Designing a minibinder for a Myxococcota nucleoside triphosphatase

The target is a nucleoside triphosphatase from Myxococcota, possibly a single domain of it. The site covers part of a helix, the loop after it, and a second loop that leads into a strand.

Target sequence: MVYFVSSNEDKLEDMIHAWKDGPTPLRVLRLDVPEVLSSDLDVVVREKALAAYRLALVPLFVEHGGLFIEHLNGFPGPLVKPFWERLQDRICSLIPPGMSRAARVVQKVCYCDGRTLRIYTGSVLGEIACERRGDEGIHWEPMFIPAGHARTLGQMHREERLRCSARTEALRAFRSDIDL

Starting binder, 67 residues: MKYEKFELGNRLIIVDENGNIFGLYLDPDDPDDVDDLLKDKNFVPIFKLSSFEAAIELAKKKLKELE

Structure prediction before any mutation:
């Protein structure tokens, strides 16, 4: 028995769909879990798992992602949520014409059962679009073009978007290791 | 090493003499050896307090909140 801990409803919907192909149903705890301020995604996701475990004392996992923009020297990294919340579509305008638009999405899952902490990672290379495109995805996703595609994640239906998703890679590693 | 155990259903809290608090969710089909766990470098405390007595007090409070 293991719980996914999140208070983000959009994240929950994407997680439910990503989880549906597993042998067990997704169990959810809606808890508001503090997130530490760090540029190190491993630190952020470990501390998030520990904070959630202190509250619930049941086997659980959390996730946290980062958007690493080459032109910004890897910023915002794990600070992507406040970055998105304040900049919105202006993220596309931070890269001057003619400069590299390369970016990397990293997603991490951290499992905690009180005995150990285990981290699973997925990542996708791509670029920041010149403008927001599409209405699918969450947060900054309509501004990210995964490598090998011409469309943003916002222009992809959920099934295709999940196939290009760093979350899907992280979850595959997690389910394989924990035998879920 | 000295430690105390506190149980509520399948939850077990362990407090060691150094003020570390550990939390487990018990599996009756795979019992834990607490002495071996406390020697495992990967066994991570959920809290660390300055004293054994303070940690015991917090452990009792935490389980009461989950009742």
């Amino acid at each position: 028995m293991v719980y996914f801990v999140s208070s983000n409803e959009d994240k929950l919907e994407d997680m439910i769909h990503a989880w549906k192909d597993g042998p067990t149903p997704l169990r959810v705890l809606r808890l508001d879990v503090p997130e530490v301020l760090s540029s190190d995604l491993d630190v952020v996701v470990r501390e998030k798992a520990l904070a959630a475990y202190r509250l619930a004392l049941v086997p659980l996992f959390v996730e946290h992602g980062g958007l690493f923009i080459e032109h910004l020297n890897g910023f915002p990294g794990p600070l992507v949520k406040p970055f998105w919340e304040r900049l919105q579509d202006r993220i596309c305008s931070l890269i001057p014409p003619g400069m590299s638009r390369a970016a990397r999405v990293v997603q991490k899952v951290c499992y905690c059962d009180g005995r150990t902490l285990r981290i699973y990672t997925g990542s996708v290379l791509g670029e920041i679009a010149c403008e927001r495109r599409g209405d699918e995805g969450i947060h900054w996703e309509p501004m990210f073009i995964p490598a090998g595609h011409a469309r943003t994640l916002g222009q992809m239906h959920r099934e295709e978007r999940l196939r290009c998703s760093a979350r899907t890679e992280a979850l595959r590693a997690f389910r394989s290791d924990i035998d879920l | 090493m000295k430690y105390e155990k506190f149980e509520l259903g399948n939850r077990l809290i362990i407090v060691d003499e150094n003020g570390n608090i550990f939390g487990l969710y018990l599996d009756p089909d795979d019992p834990d050896d607490v002495d071996d766990l406390l020697k495992d470098k990967n066994f991570v405390p959920i809290f660390k307090l300055s004293s054994f007595e303070a940690a015991i007090e917090l452990a009792k409070k935490k389980l009461k909140e989950l009742e």

All structures and binding effects here are computed, and none comes from experiment.

The target offers the aromatic Tyr53, the nonpolar Leu57, Val58 and Pro59, and the positively charged Arg54 and Arg115. Each variant is built from the current lead, initially the starting binder, and compared with it. Replacements are always in the binder.

1. What does Leu24Phe + Lys48Pro, in the third and fourth strands, do to binding? Prediction: Computed binding goes down sharply. Binder Leu24 originally rests against target Arg115, while Lys48 has no steady partner on the target. The variant cannot be placed reliably. Proline lacks a backbone NH and may disrupt the strand, though the bulkier phenylalanine could also be responsible.

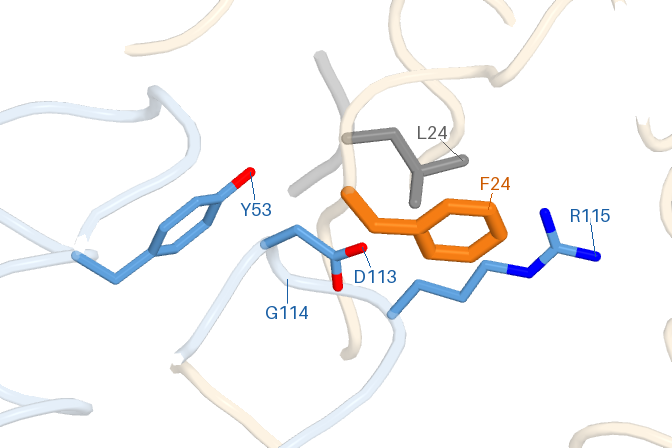
Leu24Phe is shown with the old side chain in gray, the new one in orange, and target Tyr53, Asp113, Gly114 and Arg115 in blue. Only one of the repeated predictions is pictured each time, with dashes for its possible hydrogen bonds; a bond that most other predictions lack is treated as absent in the text.

2. How does Leu24Asp + Val44Ile fare? Prediction: It ranks far worse. Binder Val44, in a loop, only grazes target Gly114, and the variant's own contacts are uncertain. Aspartate might seem a natural partner for target Arg115, but it gives up leucine's nonpolar surface and generally suits strands poorly.

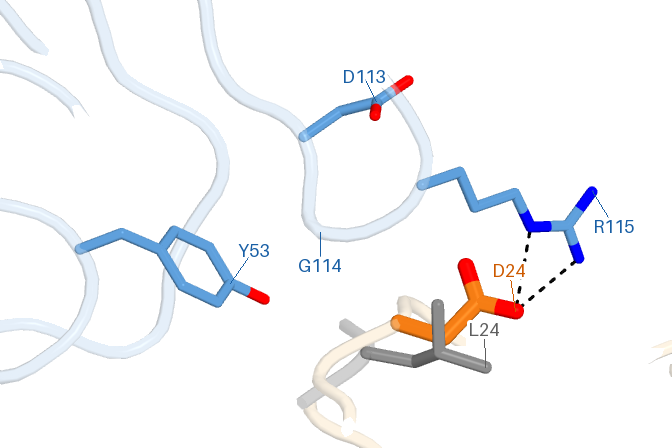
Leu24Asp is shown with target Tyr53, Asp113, Gly114 and Arg115.

3. What follows from Arg11Ser + Ile46Met, in the second and fourth strands? Prediction: The pair is expected to hurt greatly. Binder Arg11 lies against target Leu57 and hydrogen-bonds to the backbone of Ala56 and Leu57, while binder Ile46 meets target Tyr53. No dependable complex emerges for the variant, and serine is probably too short to replace arginine's bonds.

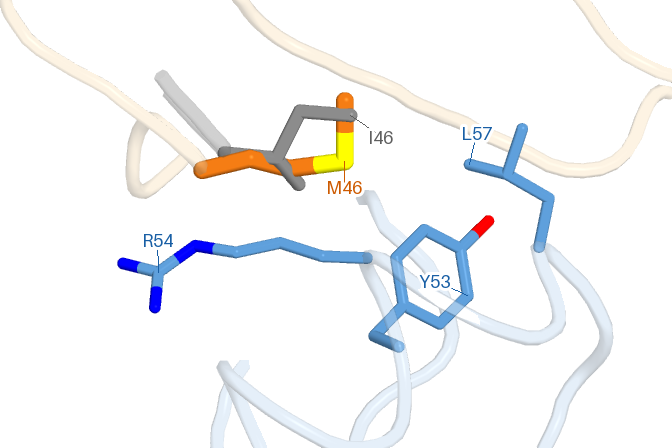
Ile46Met appears beside target Tyr53, Arg54 and Leu57.

4. Does Phe43Trp + Phe47Asn help or hurt? Prediction: It is predicted to be harmful. In its loop, binder Trp43 keeps the contact with target Arg115 and trades packing against Gly114 for a hydrogen bond to that residue's backbone. On the fourth strand, Asn47 loses the contact Phe47 makes with target Arg54. Losing the ring plausibly costs more than the new bond returns.

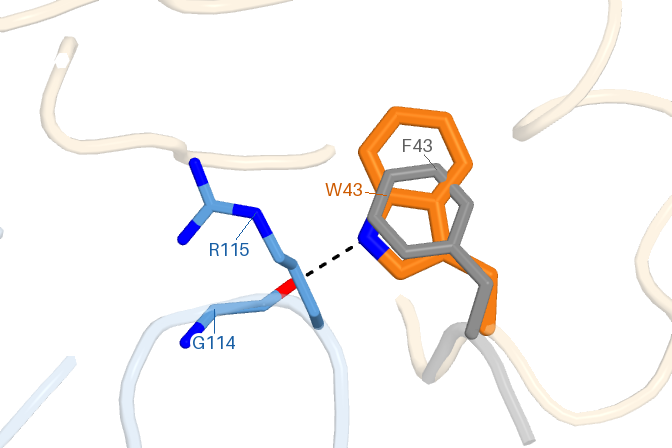
Phe43Trp is drawn with target Gly114 and Arg115.

5. Where does Arg11Leu + Phe47Tyr rank? Prediction: It ranks far worse than the current lead, and its position on the target is unresolved. Tyrosine keeps an aromatic ring, whereas leucine's side chain cannot make arginine's hydrogen bonds. That makes binder position 11 the likelier cause, although the pair does not isolate it.

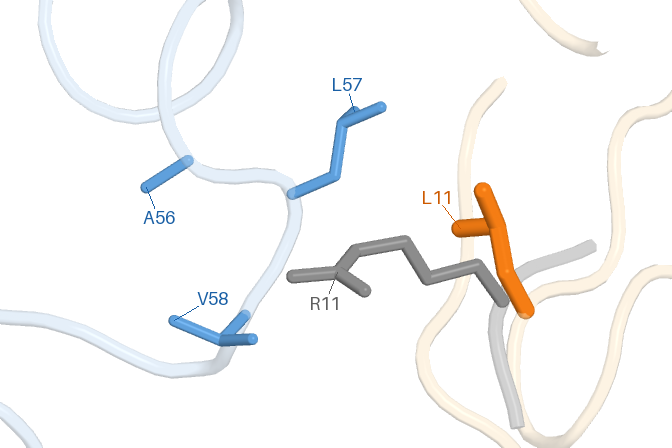
Arg11Leu is shown with target Ala56, Leu57 and Val58.

6. What is the effect of Gly23Gln + Phe43Trp? Prediction: It is expected to reduce affinity greatly. Binder Gly23, on the third strand, hydrogen-bonds through its backbone to target Tyr53. The variant has no trustworthy binding arrangement, perhaps because a side chain here crowds a close approach that glycine allows.

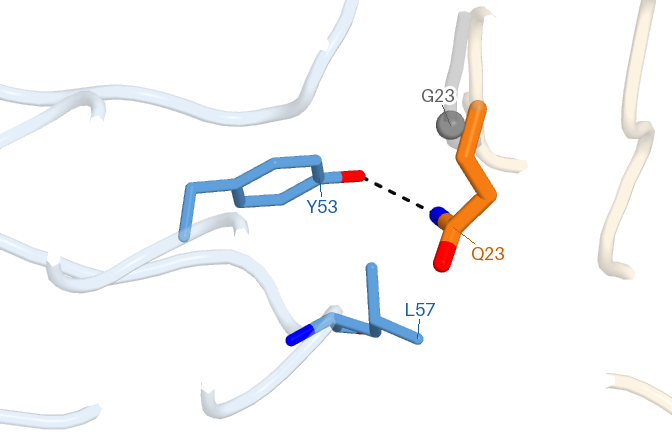
Gly23Gln appears with target Tyr53 and Leu57.

7. How does Arg11Phe + Phe47Thr compare? Prediction: Computed binding drops steeply. The new contacts cannot be read with confidence, but chemistry suggests a double loss. Phenylalanine cannot supply binder Arg11's hydrogen bonds, and threonine offers target Arg54 much less surface than a ring does.

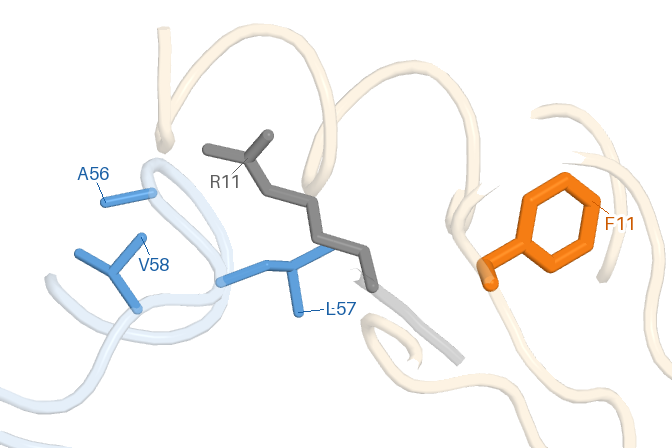
Arg11Phe, with the variant laid onto the earlier design's pose, is shown with target Ala56, Leu57 and Val58.

8. What happens with Val44Ile + Phe47Trp? Prediction: The pair is expected to enhance affinity. Where binder Val44 only brushes target Gly114, the larger Ile44 reaches target Leu117. Binder Trp47 keeps the contact with target Arg54, and its broad ring should suit arginine's flat, charged end. Either replacement may supply the gain, and both are carried into the current lead. The result also suggests that Leu24Asp is the trouble in variant 2.

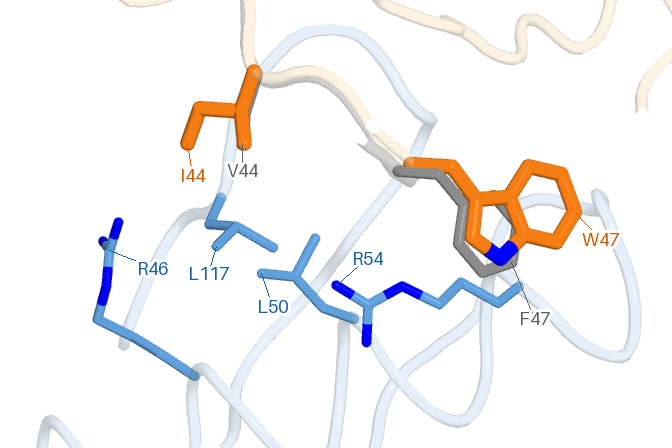
Val44Ile + Phe47Trp is drawn with target Arg46, Leu50, Arg54 and Leu117.

9. What comes of Ile13Val + Ile46Val, each removing a carbon from a strand residue? Prediction: The variant ranks worse. Binder Ile13 sits against target Leu57, which Val13 scarcely reaches. Val46 retains both the contact with target Tyr53 and its backbone bond to Arg54, but binder Lys62 loses its hydrogen bonds to the target backbone at Arg54 and Leu55. The smaller side chains may loosen the surrounding fit.

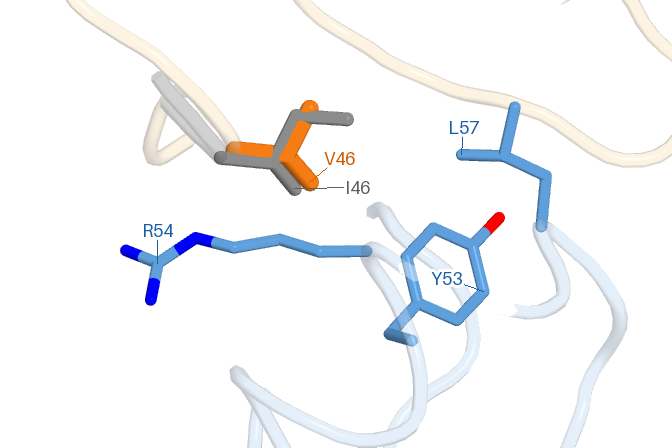
Ile46Val is shown with target Tyr53, Arg54 and Leu57.

10. Which way does Tyr25Ala + Lys62Met, in the third strand and second helix, move binding? Prediction: Computed binding goes far down. Binder Tyr25 covers target Val58 and Pro59 and bonds through its backbone to Arg115, whereas Ala25 keeps only Pro59. Binder Met62 touches target Arg54 but lacks lysine's hydrogen bonds and its packing against Leu55 and Leu57. Added contact between binder Ile46 and target Arg54 apparently cannot compensate.

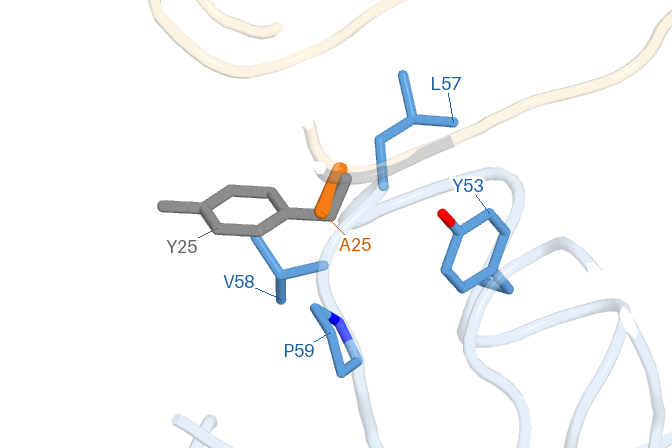
Tyr25Ala appears with target Tyr53, Leu57, Val58 and Pro59.

11. How does Tyr25Trp + Asp32Ile perform? Prediction: It is predicted to be very harmful. Binder Trp25 touches target Met1, Val58 and Pro59 but loses the backbone bond to Arg115. In a binder loop, Ile32 merely touches that arginine where Asp32 forms a salt bridge. Binder Asp30 takes up a bridge instead, and Leu24 leaves Arg115 while gaining a backbone bond to target Tyr53. The original arrangement around the arginine seems hard to replace.

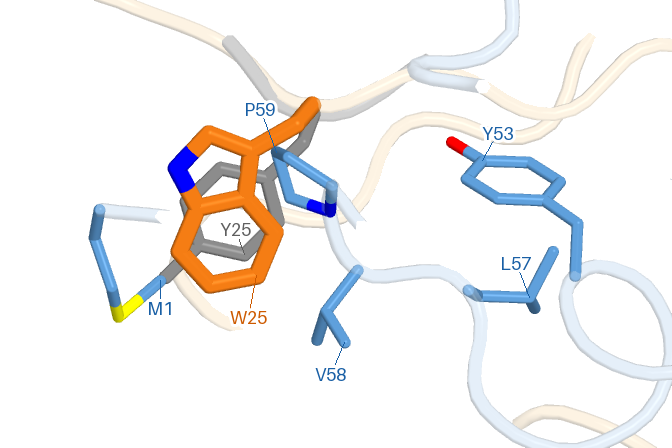
Tyr25Trp is drawn with target Met1, Tyr53, Leu57, Val58 and Pro59.

12. What about Leu24Arg + Leu66Met? Prediction: It ranks far worse, with no clear way of sitting on the target. Arginine at binder position 24 would bring a positive charge beside target Arg115, which may repel it. Methionine could also disturb the contact that binder Leu66, in the second helix, makes with target Leu57.

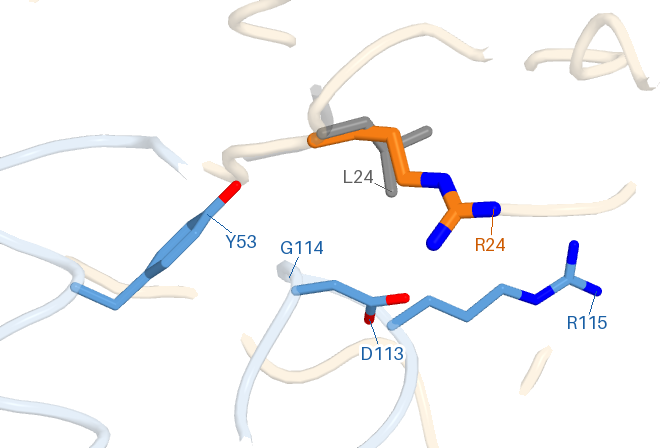
Leu24Arg is shown with target Tyr53, Asp113, Gly114 and Arg115.

13. Does Lys5Thr + Ile46Leu help or hurt? Prediction: It is expected to help. Binder Leu46 keeps isoleucine's contact with target Tyr53 and its backbone bond to Arg54, and now also nestles against Arg54. Binder Leu24 gains contact with target Gly114. Position 5, on the first strand, has no lasting target contact before or after, so leucine's different branching is the likelier explanation, though it is not tested alone. Both replacements join the current lead.

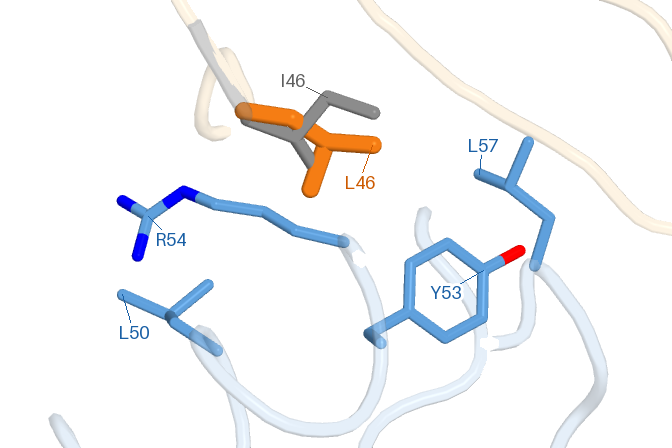
Ile46Leu appears with target Leu50, Tyr53, Arg54 and Leu57.

14. What results from Asn10Gln + Asp30Glu, both in loops? Prediction: The pair is predicted to be harmless, ranking about the same. Neither position steadily engages the target before or after, and each keeps its chemical character. Binder Leu24 loses its contact with target Gly114 at no evident cost. The current lead is unchanged.

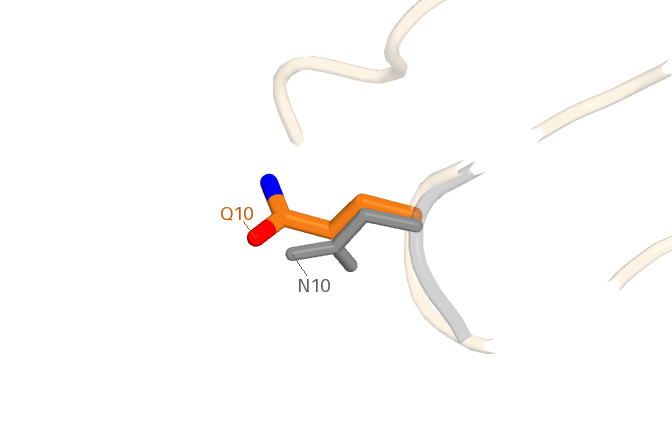
Asn10Gln is shown with no target residue near enough to draw.

15. Where does Tyr25Val + Asp32Tyr land? Prediction: A large reduction in affinity is expected, and the modelled complex is too uncertain to inspect. Valine probably covers less of target Val58 and Pro59, while tyrosine at binder position 32 lacks the charge for a salt bridge with target Arg115.

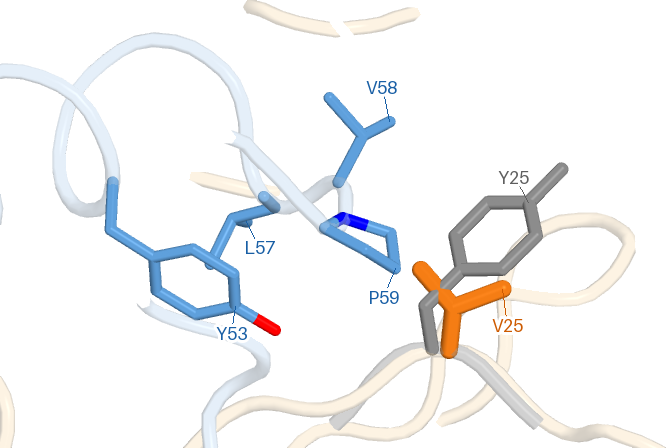
Tyr25Val is drawn with target Tyr53, Leu57, Val58 and Pro59.

16. How does Arg11Gln + Lys62Glu turn out? Prediction: It is expected to hurt severely, and no reliable placement is found. Binder Arg11 and Lys62 both hydrogen-bond to the target backbone where its helix ends. Exposed carbonyl oxygens at a helix end tend to favor positive donors, so a shorter, neutral glutamine and a negative glutamate are probably poor substitutes.

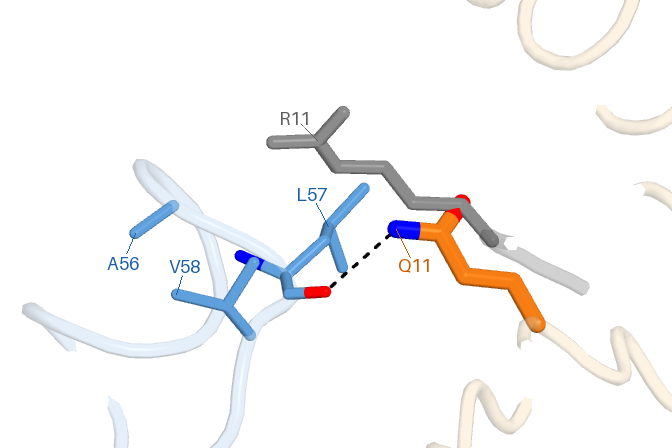
Arg11Gln is shown with target Ala56, Leu57 and Val58.

The best design overall is variant 13, carrying Lys5Thr + Val44Ile + Ile46Leu + Phe47Trp. It ranks far better than the start, and its interface is predicted with confidence.

Final sequence: MKYETFELGNRLIIVDENGNIFGLYLDPDDPDDVDDLLKDKNFIPLWKLSSFEAAIELAKKKLKELE

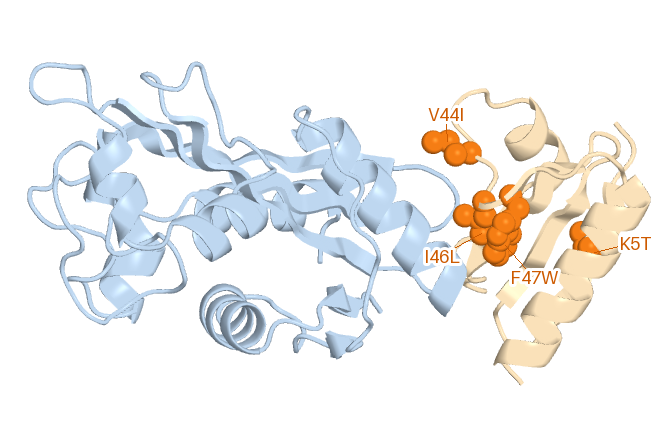
The whole final complex shows the target in pale blue and the binder in pale orange, with side chains that differ from the start as orange spheres.

What does this target want from a binder? Because the replacements come in pairs, preferences at single positions are inferences. The predictions favor long, positive donors at binder positions 11 and 62, facing the target backbone from Arg54 to Leu57, with nonpolar Ile13 and Leu66 against target Leu57. They favor keeping binder Gly23 beside target Tyr53, Tyr25 over target Val58 and Pro59, and Leu24, Phe43 and the acidic Asp32 around target Arg115.

The predicted gains accompany fuller packing in and near the binder's fourth strand: isoleucine at 44 for target Leu117, leucine at 46 for target Tyr53 and Arg54, and tryptophan at 47 for Arg54. The predictions argue against removing the positive donors or the acid at 32, shrinking the nonpolar contacts, putting charge at 24, adding bulk at 23, or placing proline in the fourth strand.